Designing a minibinder against an Ltp-like HTH domain

The target is the putative host cell surface-exposed lipoprotein Ltp-like HTH region domain-containing protein from Actinomycetes.

Target sequence: MTSGQENALAAAENYLEIAPFSRKGLIRQLSSDAGDGYSRKDATYAADHVDVDWKEQAVKAAENYLDISPFSRQAMIEQLSSDAGDGYTRAQAEHGAEKAGL

Starting binder: SEEELKRERREALSEAVELALEALKEAENLSKSEIIREYRELERKALKIFLKYKDPAEIREKVDKAFKKEVKRRLKKR

Co-folded model of the target and the binder:
């Protein structure tokens, strides 16, 4: 494991302690210009090596959205799973919406 | 304790994001999709501050200052 991979993994773990992420969303956070500036390769390594259950992350994300605004089940699935949204897989988004009571 | 500190840090994030979002909603008449987009952007900015600082009081101060600046910047552009 390289220094870049180690640092990206540590950052990923720190983010997951305070907010929910999808795999894609975490890579974006780590590798974006507005984010931490890790290479896409190191960010991907980090996202694939964190010990998280991505569908449980989707549940937390759905619950956070419901605290802000009402959603239909279909609107929540779209928000969680679209590329412009949170980037969860559709299966993860369906699980998140269902467990959040939609 | 370590668990209390983690909880206080998460609470500080939630409080700061909600306050900034309320200010933007009142100032800009945001649509639902705009509200969700602004929430995501504010959360992303706050998370970077959380990586830099461990003390909840310092986090609250830094996030509050950053968000007040961002709200002013948004209102000035309008």
């Amino acid at each position: 494991m390289t220094s870049g991979q180690e640092n990206a993994l540590a950052a990923a773990e720190n983010y997951l302690e305070i907010a929910p992420f999808s795999r894609k969303g975490l890579i974006r956070q780590l590798s974006s210009d507005a984010g931490d500036g890790y290479s896409r390769k190191d960010a991907t390594y980090a996202a694939d090596h964190v010990d998280v259950d991505w569908k449980e992350q989707a549940v937390k994300a759905a619950e956070n959205y419901l605290d802000i605004s009402p959603f239909s089940r279909q609107a929540m699935i779209e928000q969680l799973s679209s590329d412009a949204g949170d980037g969860y897989t559709r299966a993860q988004a369906e699980h998140g919406a269902e467990k959040a009571g939609l | 304790s370590e668990e209390e500190l983690k909880r206080e840090r998460r609470e500080a994030l939630s409080e700061a994001v909600e306050l900034a979002l309320e200010a933007l909603k009142e100032a800009e008449n945001l649509s639902k999709s705009e509200i969700i987009r602004e929430y995501r952007e504010l959360e992303r900015k706050a998370l970077k501050i959380f990586l830099k600082y461990k003390d909840p009081a310092e986090i609250r101060e830094k996030v509050d200052k950053a968000f007040k600046k961002e709200v002013k910047r948004r209102l000035k552009k309008r």

All structures and binding effects here are computed predictions, not laboratory measurements.

Binder K48, in helix 2, hydrogen-bonds to the backbone of target A34 and G35. What does K48→E do? Predicted affinity is about the same, and the starting design stays. The glutamate only grazes those residues, which suggests that the lysine's bonds add little.

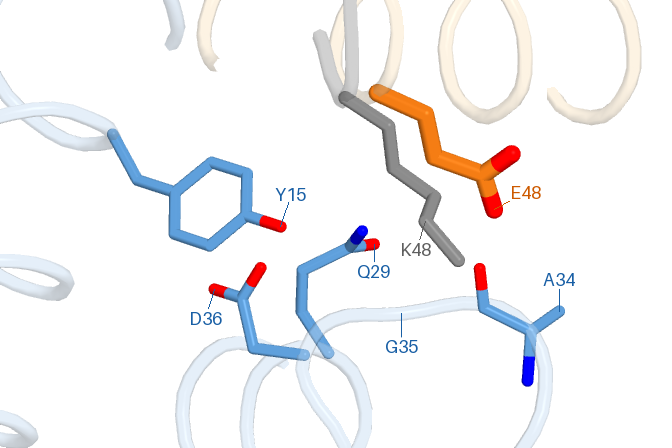
K48→E near target A34 and G35, with the old side chain gray, the new one orange and target residues blue. Here and below, any dashes link polar atoms that lie close in one sampled model; the text goes by what most predictions agree on, which may be fewer bonds.

Binder R40, also in helix 2, lies against target Y65 and forms a salt bridge with D86. How does R40→L compare? It is expected to be a weaker binder and is dropped. It cannot be placed reliably on the target, plausibly because leucine offers the acidic D86 no charge partner.

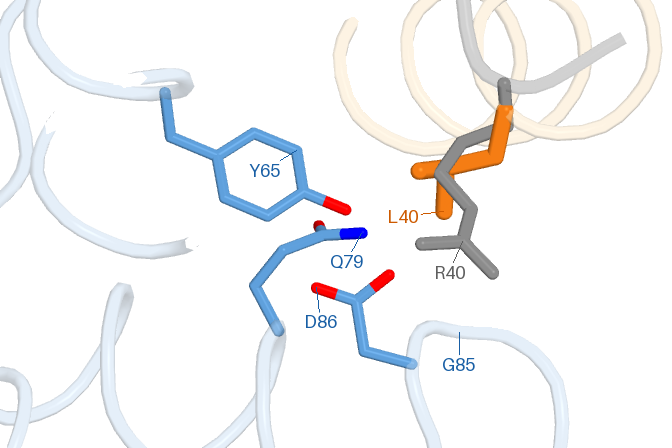
R40→L beside target Y65 and D86.

One turn along, binder E43 brushes target A19. What follows from E43→R? This variant is predicted to bind far more tightly and becomes the best design so far. The arginine only lightly touches target P20 and F21, too little to explain the gain. Reversing the charge may suit a surface that carries the acidic D86.

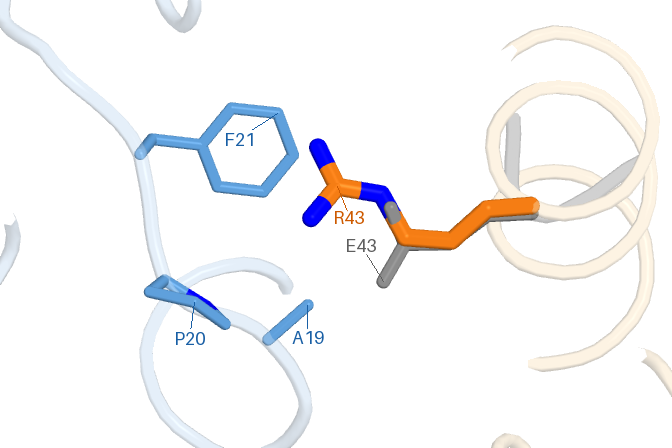
E43→R near target A19, P20 and F21.

In helix 1, binder L13 makes glancing contact with target I18 and A19. What is the effect of L13→A? Predicted affinity is lower, so leucine stays. Alanine has no lasting contact with the target, though so small a loss may not be the cause.

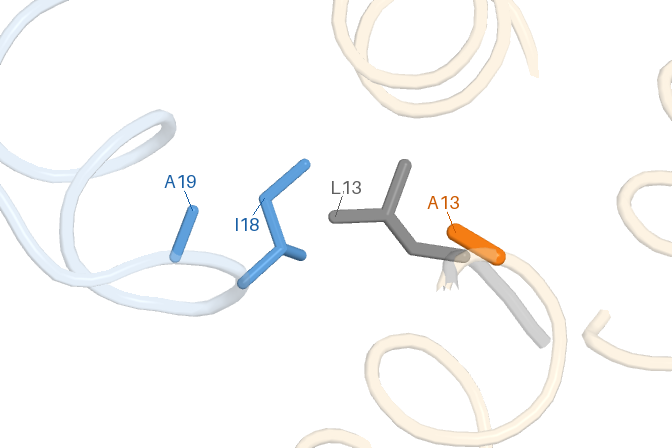
L13→A near target I18 and A19.

Binder V17, in the same helix, has no consistent target contact. How does V17→K fare? It is predicted to bind more weakly and is set aside. The lysine also stays clear of the target, but binder K6 and R10 lose contacts with target E17 while others form elsewhere, including from binder K25 to the backbone of target I68. The effect is probably indirect.

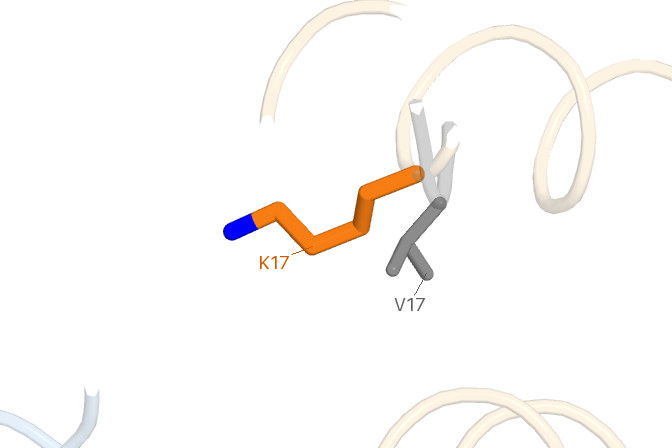
V17→K, with no target residue close enough to be drawn.

Binder I35, in helix 2, makes no regular contact with the target. What happens with I35→L? The variant is expected to be a weaker binder and is not kept. Leucine does rest against target I68, so the visible contacts do not explain the decline.

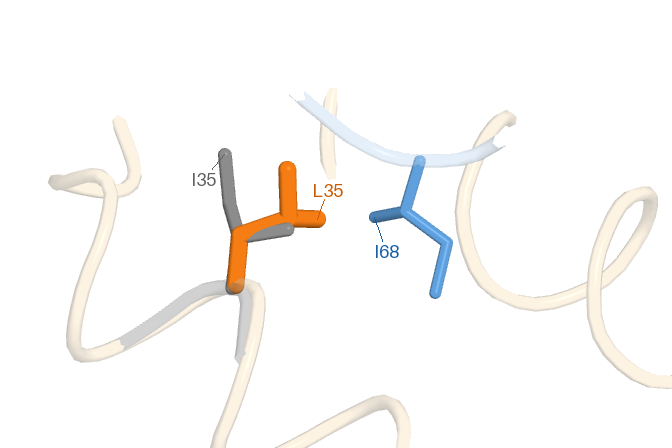
I35→L beside target I68.

Binder K6 forms a salt bridge with target E17, binder R44 skims target Q29, and binder F50 lies against target I18. What comes of K6→A/R44→H/F50→A? Predicted affinity is higher, and all three replacements enter the best design so far. Histidine hydrogen-bonds to Q29, while the alanines keep only faint contact with E17 and I18. The shorter polar side chain may fit Q29 better, but no single replacement can take the credit.

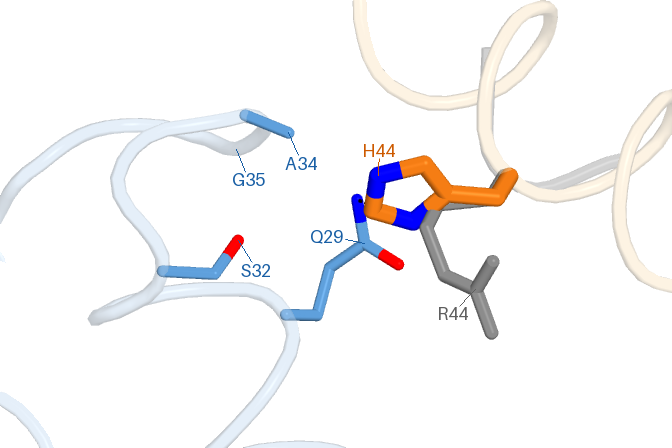
R44→H near target Q29 and S32.

Binder L51, in helix 2, sits against target N14 and Y15 and makes a backbone hydrogen bond to N14. What does L51→M bring? The design is predicted to bind more tightly, and methionine is carried forward. It touches target A11 and I18 as well as N14 and Y15, so its longer, flexible side chain probably fills this largely nonpolar patch better.

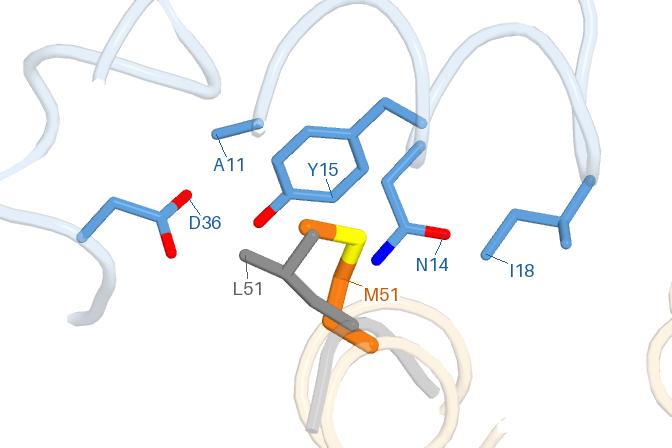
L51→M among target A11, N14, Y15 and I18.

Binder R10 hydrogen-bonds to the backbone of target E17 and touches I18. Binder R40 now hydrogen-bonds to target Y65 and the backbone of A84 and G85, and both it and binder R43 form salt bridges with target D86. How does R10→L/R40→F/R43→F perform? Predicted affinity is far lower, and the variant is discarded. No dependable binding arrangement emerges. Nonpolar side chains cannot supply these bonds, a likely cause, though the damage cannot be divided among the replacements.

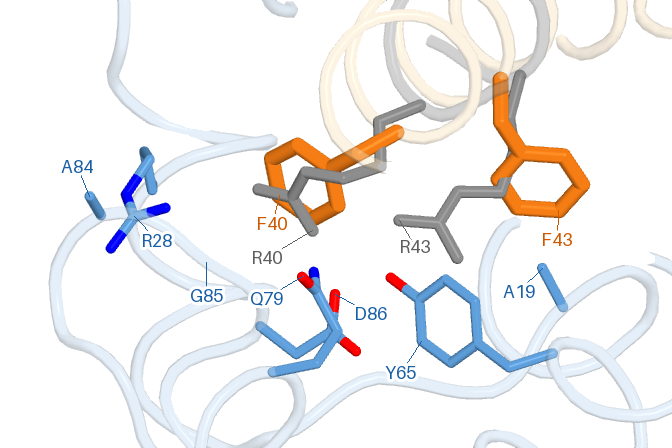
R40→F and R43→F near target Y65, A84, G85 and D86.

Binder K25, in helix 1, just reaches target I68. What is the result of K25→N? Predicted affinity hardly moves, and lysine stays. Asparagine loses the light contact, which apparently contributes little.

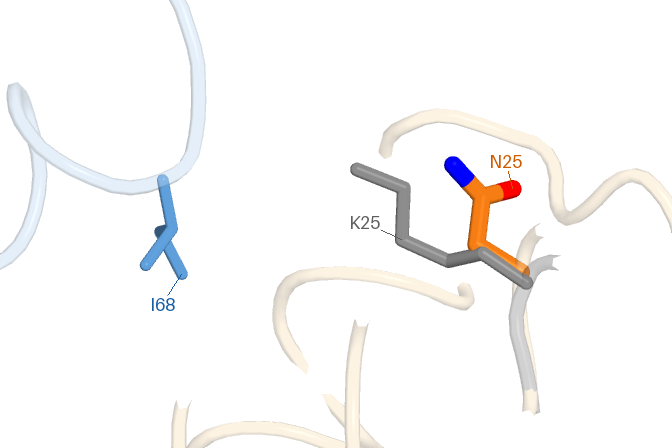
K25→N near target I68.

In helix 2, binder K32 hydrogen-bonds to the backbone of target P70 and touches F71. Binder Y39 rests on target Y65 and I68, and binder K48 bonds to the backbone of target A34. What about K32→I/Y39→W/K48→L? This is expected to be a much weaker binder and is not adopted. Isoleucine loses contact, tryptophan keeps its neighbors and adds a hydrogen bond to Y65, and leucine meets target G35. Salt bridges from binder R43 to target D86 and binder K54 to target E17 also disappear. The lost polar contacts may outweigh the gains, but no one replacement can be blamed.

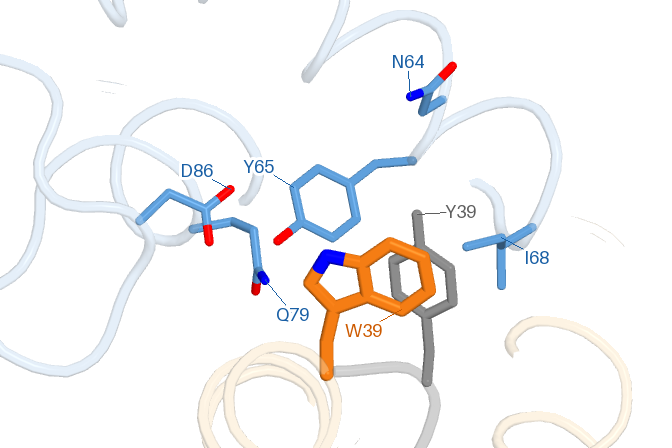
Y39→W beside target Y65 and I68.

Binder R10, in helix 1, lies against target E17 and I18 and hydrogen-bonds to the E17 backbone. What does R10→V do alone? The variant is predicted to bind more weakly, so arginine remains. Valine touches I18 but cannot make the hydrogen bond, and the salt bridges of binder R43 and K54 are lost. A long hydrogen-bond donor here may help seat the whole binder.

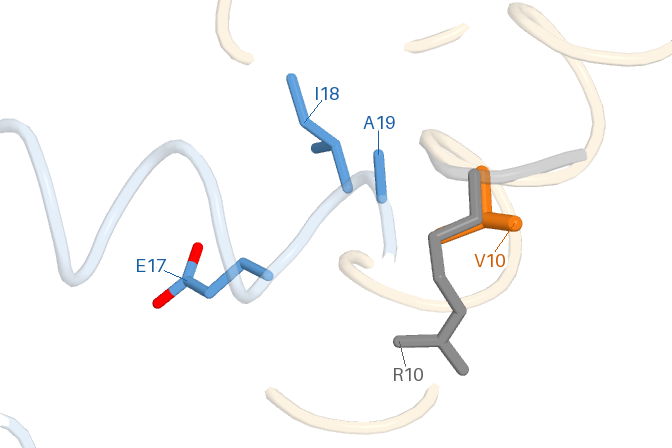
R10→V beside target E17 and I18.

In the best design so far, binder L13 has no persistent target contact. How does L13→A fare in this setting? Predicted affinity is higher, and the replacement is kept. Alanine stays clear of the target, but binder R43 gains a hydrogen bond to the backbone of target P20 and binder H44 a backbone bond to target Q29, while binder R9 loses its bonds to target N14 and E17. Since the same replacement lowered predicted affinity earlier, its effect probably depends on the surrounding side chains.

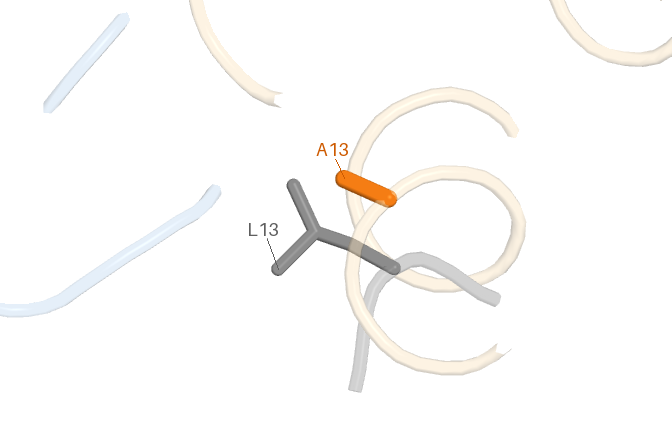
L13→A, with no target residue within drawing range.

Binder I35 now brushes target I68. What does I35→L do here? The variant is predicted to bind about as tightly, and isoleucine stays. Leucine again settles against I68, a contact that brings no predicted benefit in either setting.

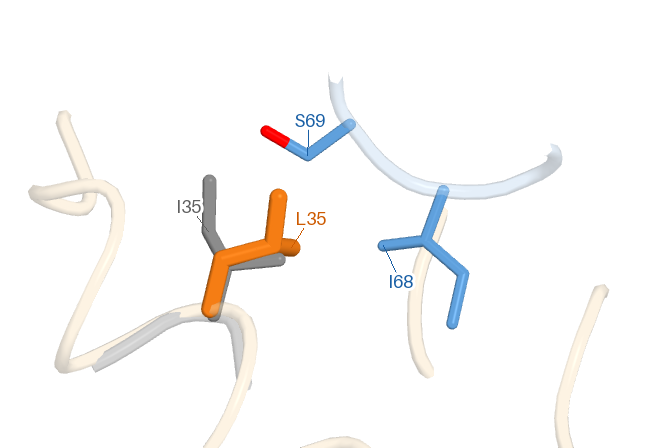
I35→L near target I68 and S69.

Binder A6 grazes target E17 and I18, while binder V17 and, in helix 3, R74 have no stable target contacts. What results from A6→K/V17→K/R74→Y? It is predicted to bind far more weakly and is dropped. None of the new side chains engages the target, and the binder shifts position. Binder R10 loses target E17 and I18, and binder R60 meets I18 instead. Losing the R10 bond echoes V17→K alone, though the other replacements may contribute.

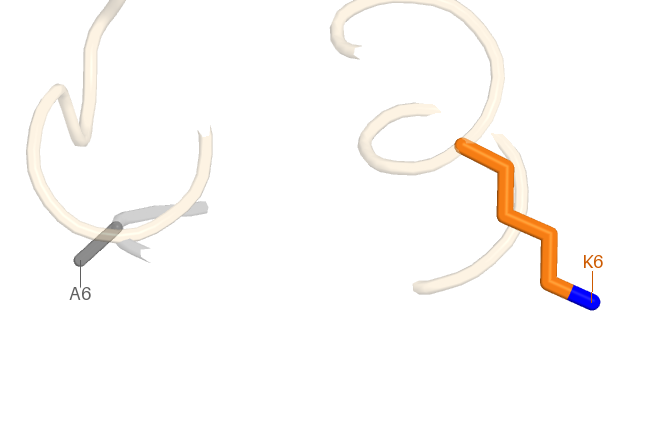
A6→K, with the old binder laid onto the new pose and no target residue close enough to be drawn.

Binder E22 in helix 1, L30 in the following loop and E38 in helix 2 all lack regular target contacts. How does E22→I/L30→K/E38→A turn out? Predicted affinity is much lower, and the replacements are not kept. The new residues also stay off the target, while contacts shuffle elsewhere, with binder H44 losing its backbone bond to target Q29. These shifts do not clearly explain so large a drop; the binder's own fold may be disturbed.

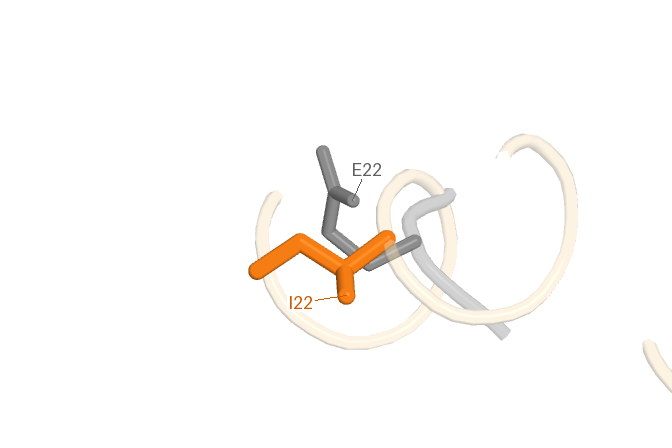
E22→I, with no target residue near enough to be shown.

Binder K72, in helix 3, has no lasting contact with the target. What is the effect of K72→A? Predicted affinity is essentially unchanged, and lysine stays. Alanine makes no contact either, consistent with a position outside the interface.

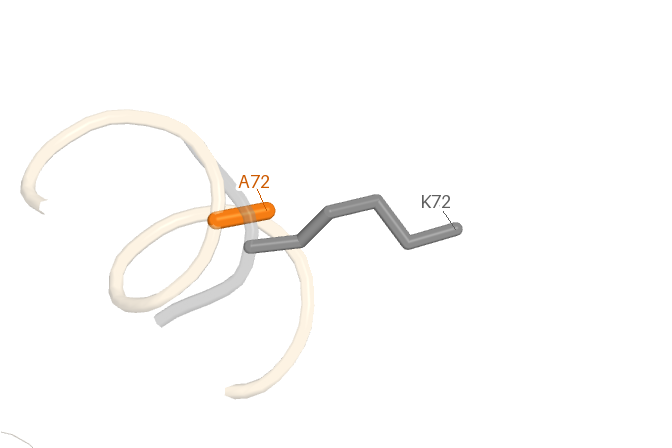
K72→A, with no target residue close enough to appear.

The best design overall carries K6→A/L13→A/E43→R/R44→H/F50→A/L51→M. It is expected to be a far stronger binder than the start, and its interface is modelled with confidence.

Final binder: SEEELARERREAASEAVELALEALKEAENLSKSEIIREYRELRHKALKIAMKYKDPAEIREKVDKAFKKEVKRRLKKR

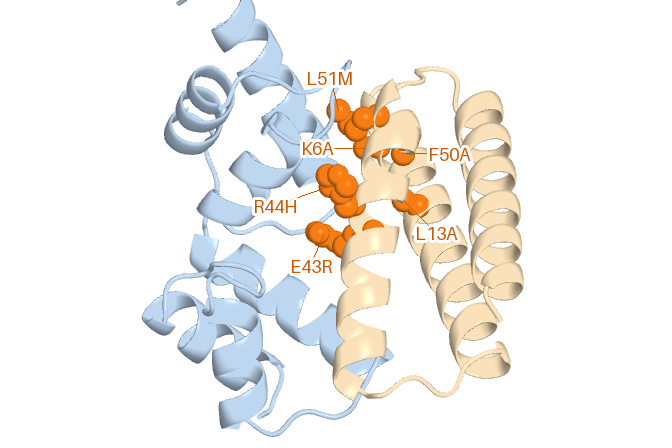
The final complex, with the target pale blue, the binder pale orange and side chains that differ from the start as orange spheres.

The predictions favor a binder that presents helix 2 to the target, with arginines at positions 40 and 43. Binder R40 pairs with target D86 and hydrogen-bonds to Y65 and the backbone of A84 and G85, while binder R43 reaches target P20 and F21. From helix 1, binder R10 supplies a hydrogen bond to the backbone of target E17.

Nonpolar contact comes from binder L47 against target Y15, I18, A19 and F21, and from a flexible methionine at binder position 51 beside it. Binder I36 and Y39 together cover target Y65, I68 and F71. Binder K32 bonds to the backbone of target P70, and binder H44 to target Q29 and S32. Of these residues, only M51 is supported by a lone replacement; the others rest on modelled contacts or combined changes.

The predictions argue against nonpolar replacements for binder R10 and R40, glutamate at position 43 and lysine at 17. They favor judging each replacement in its setting, since an added contact need not help and residues that never touch the target can still change predicted affinity.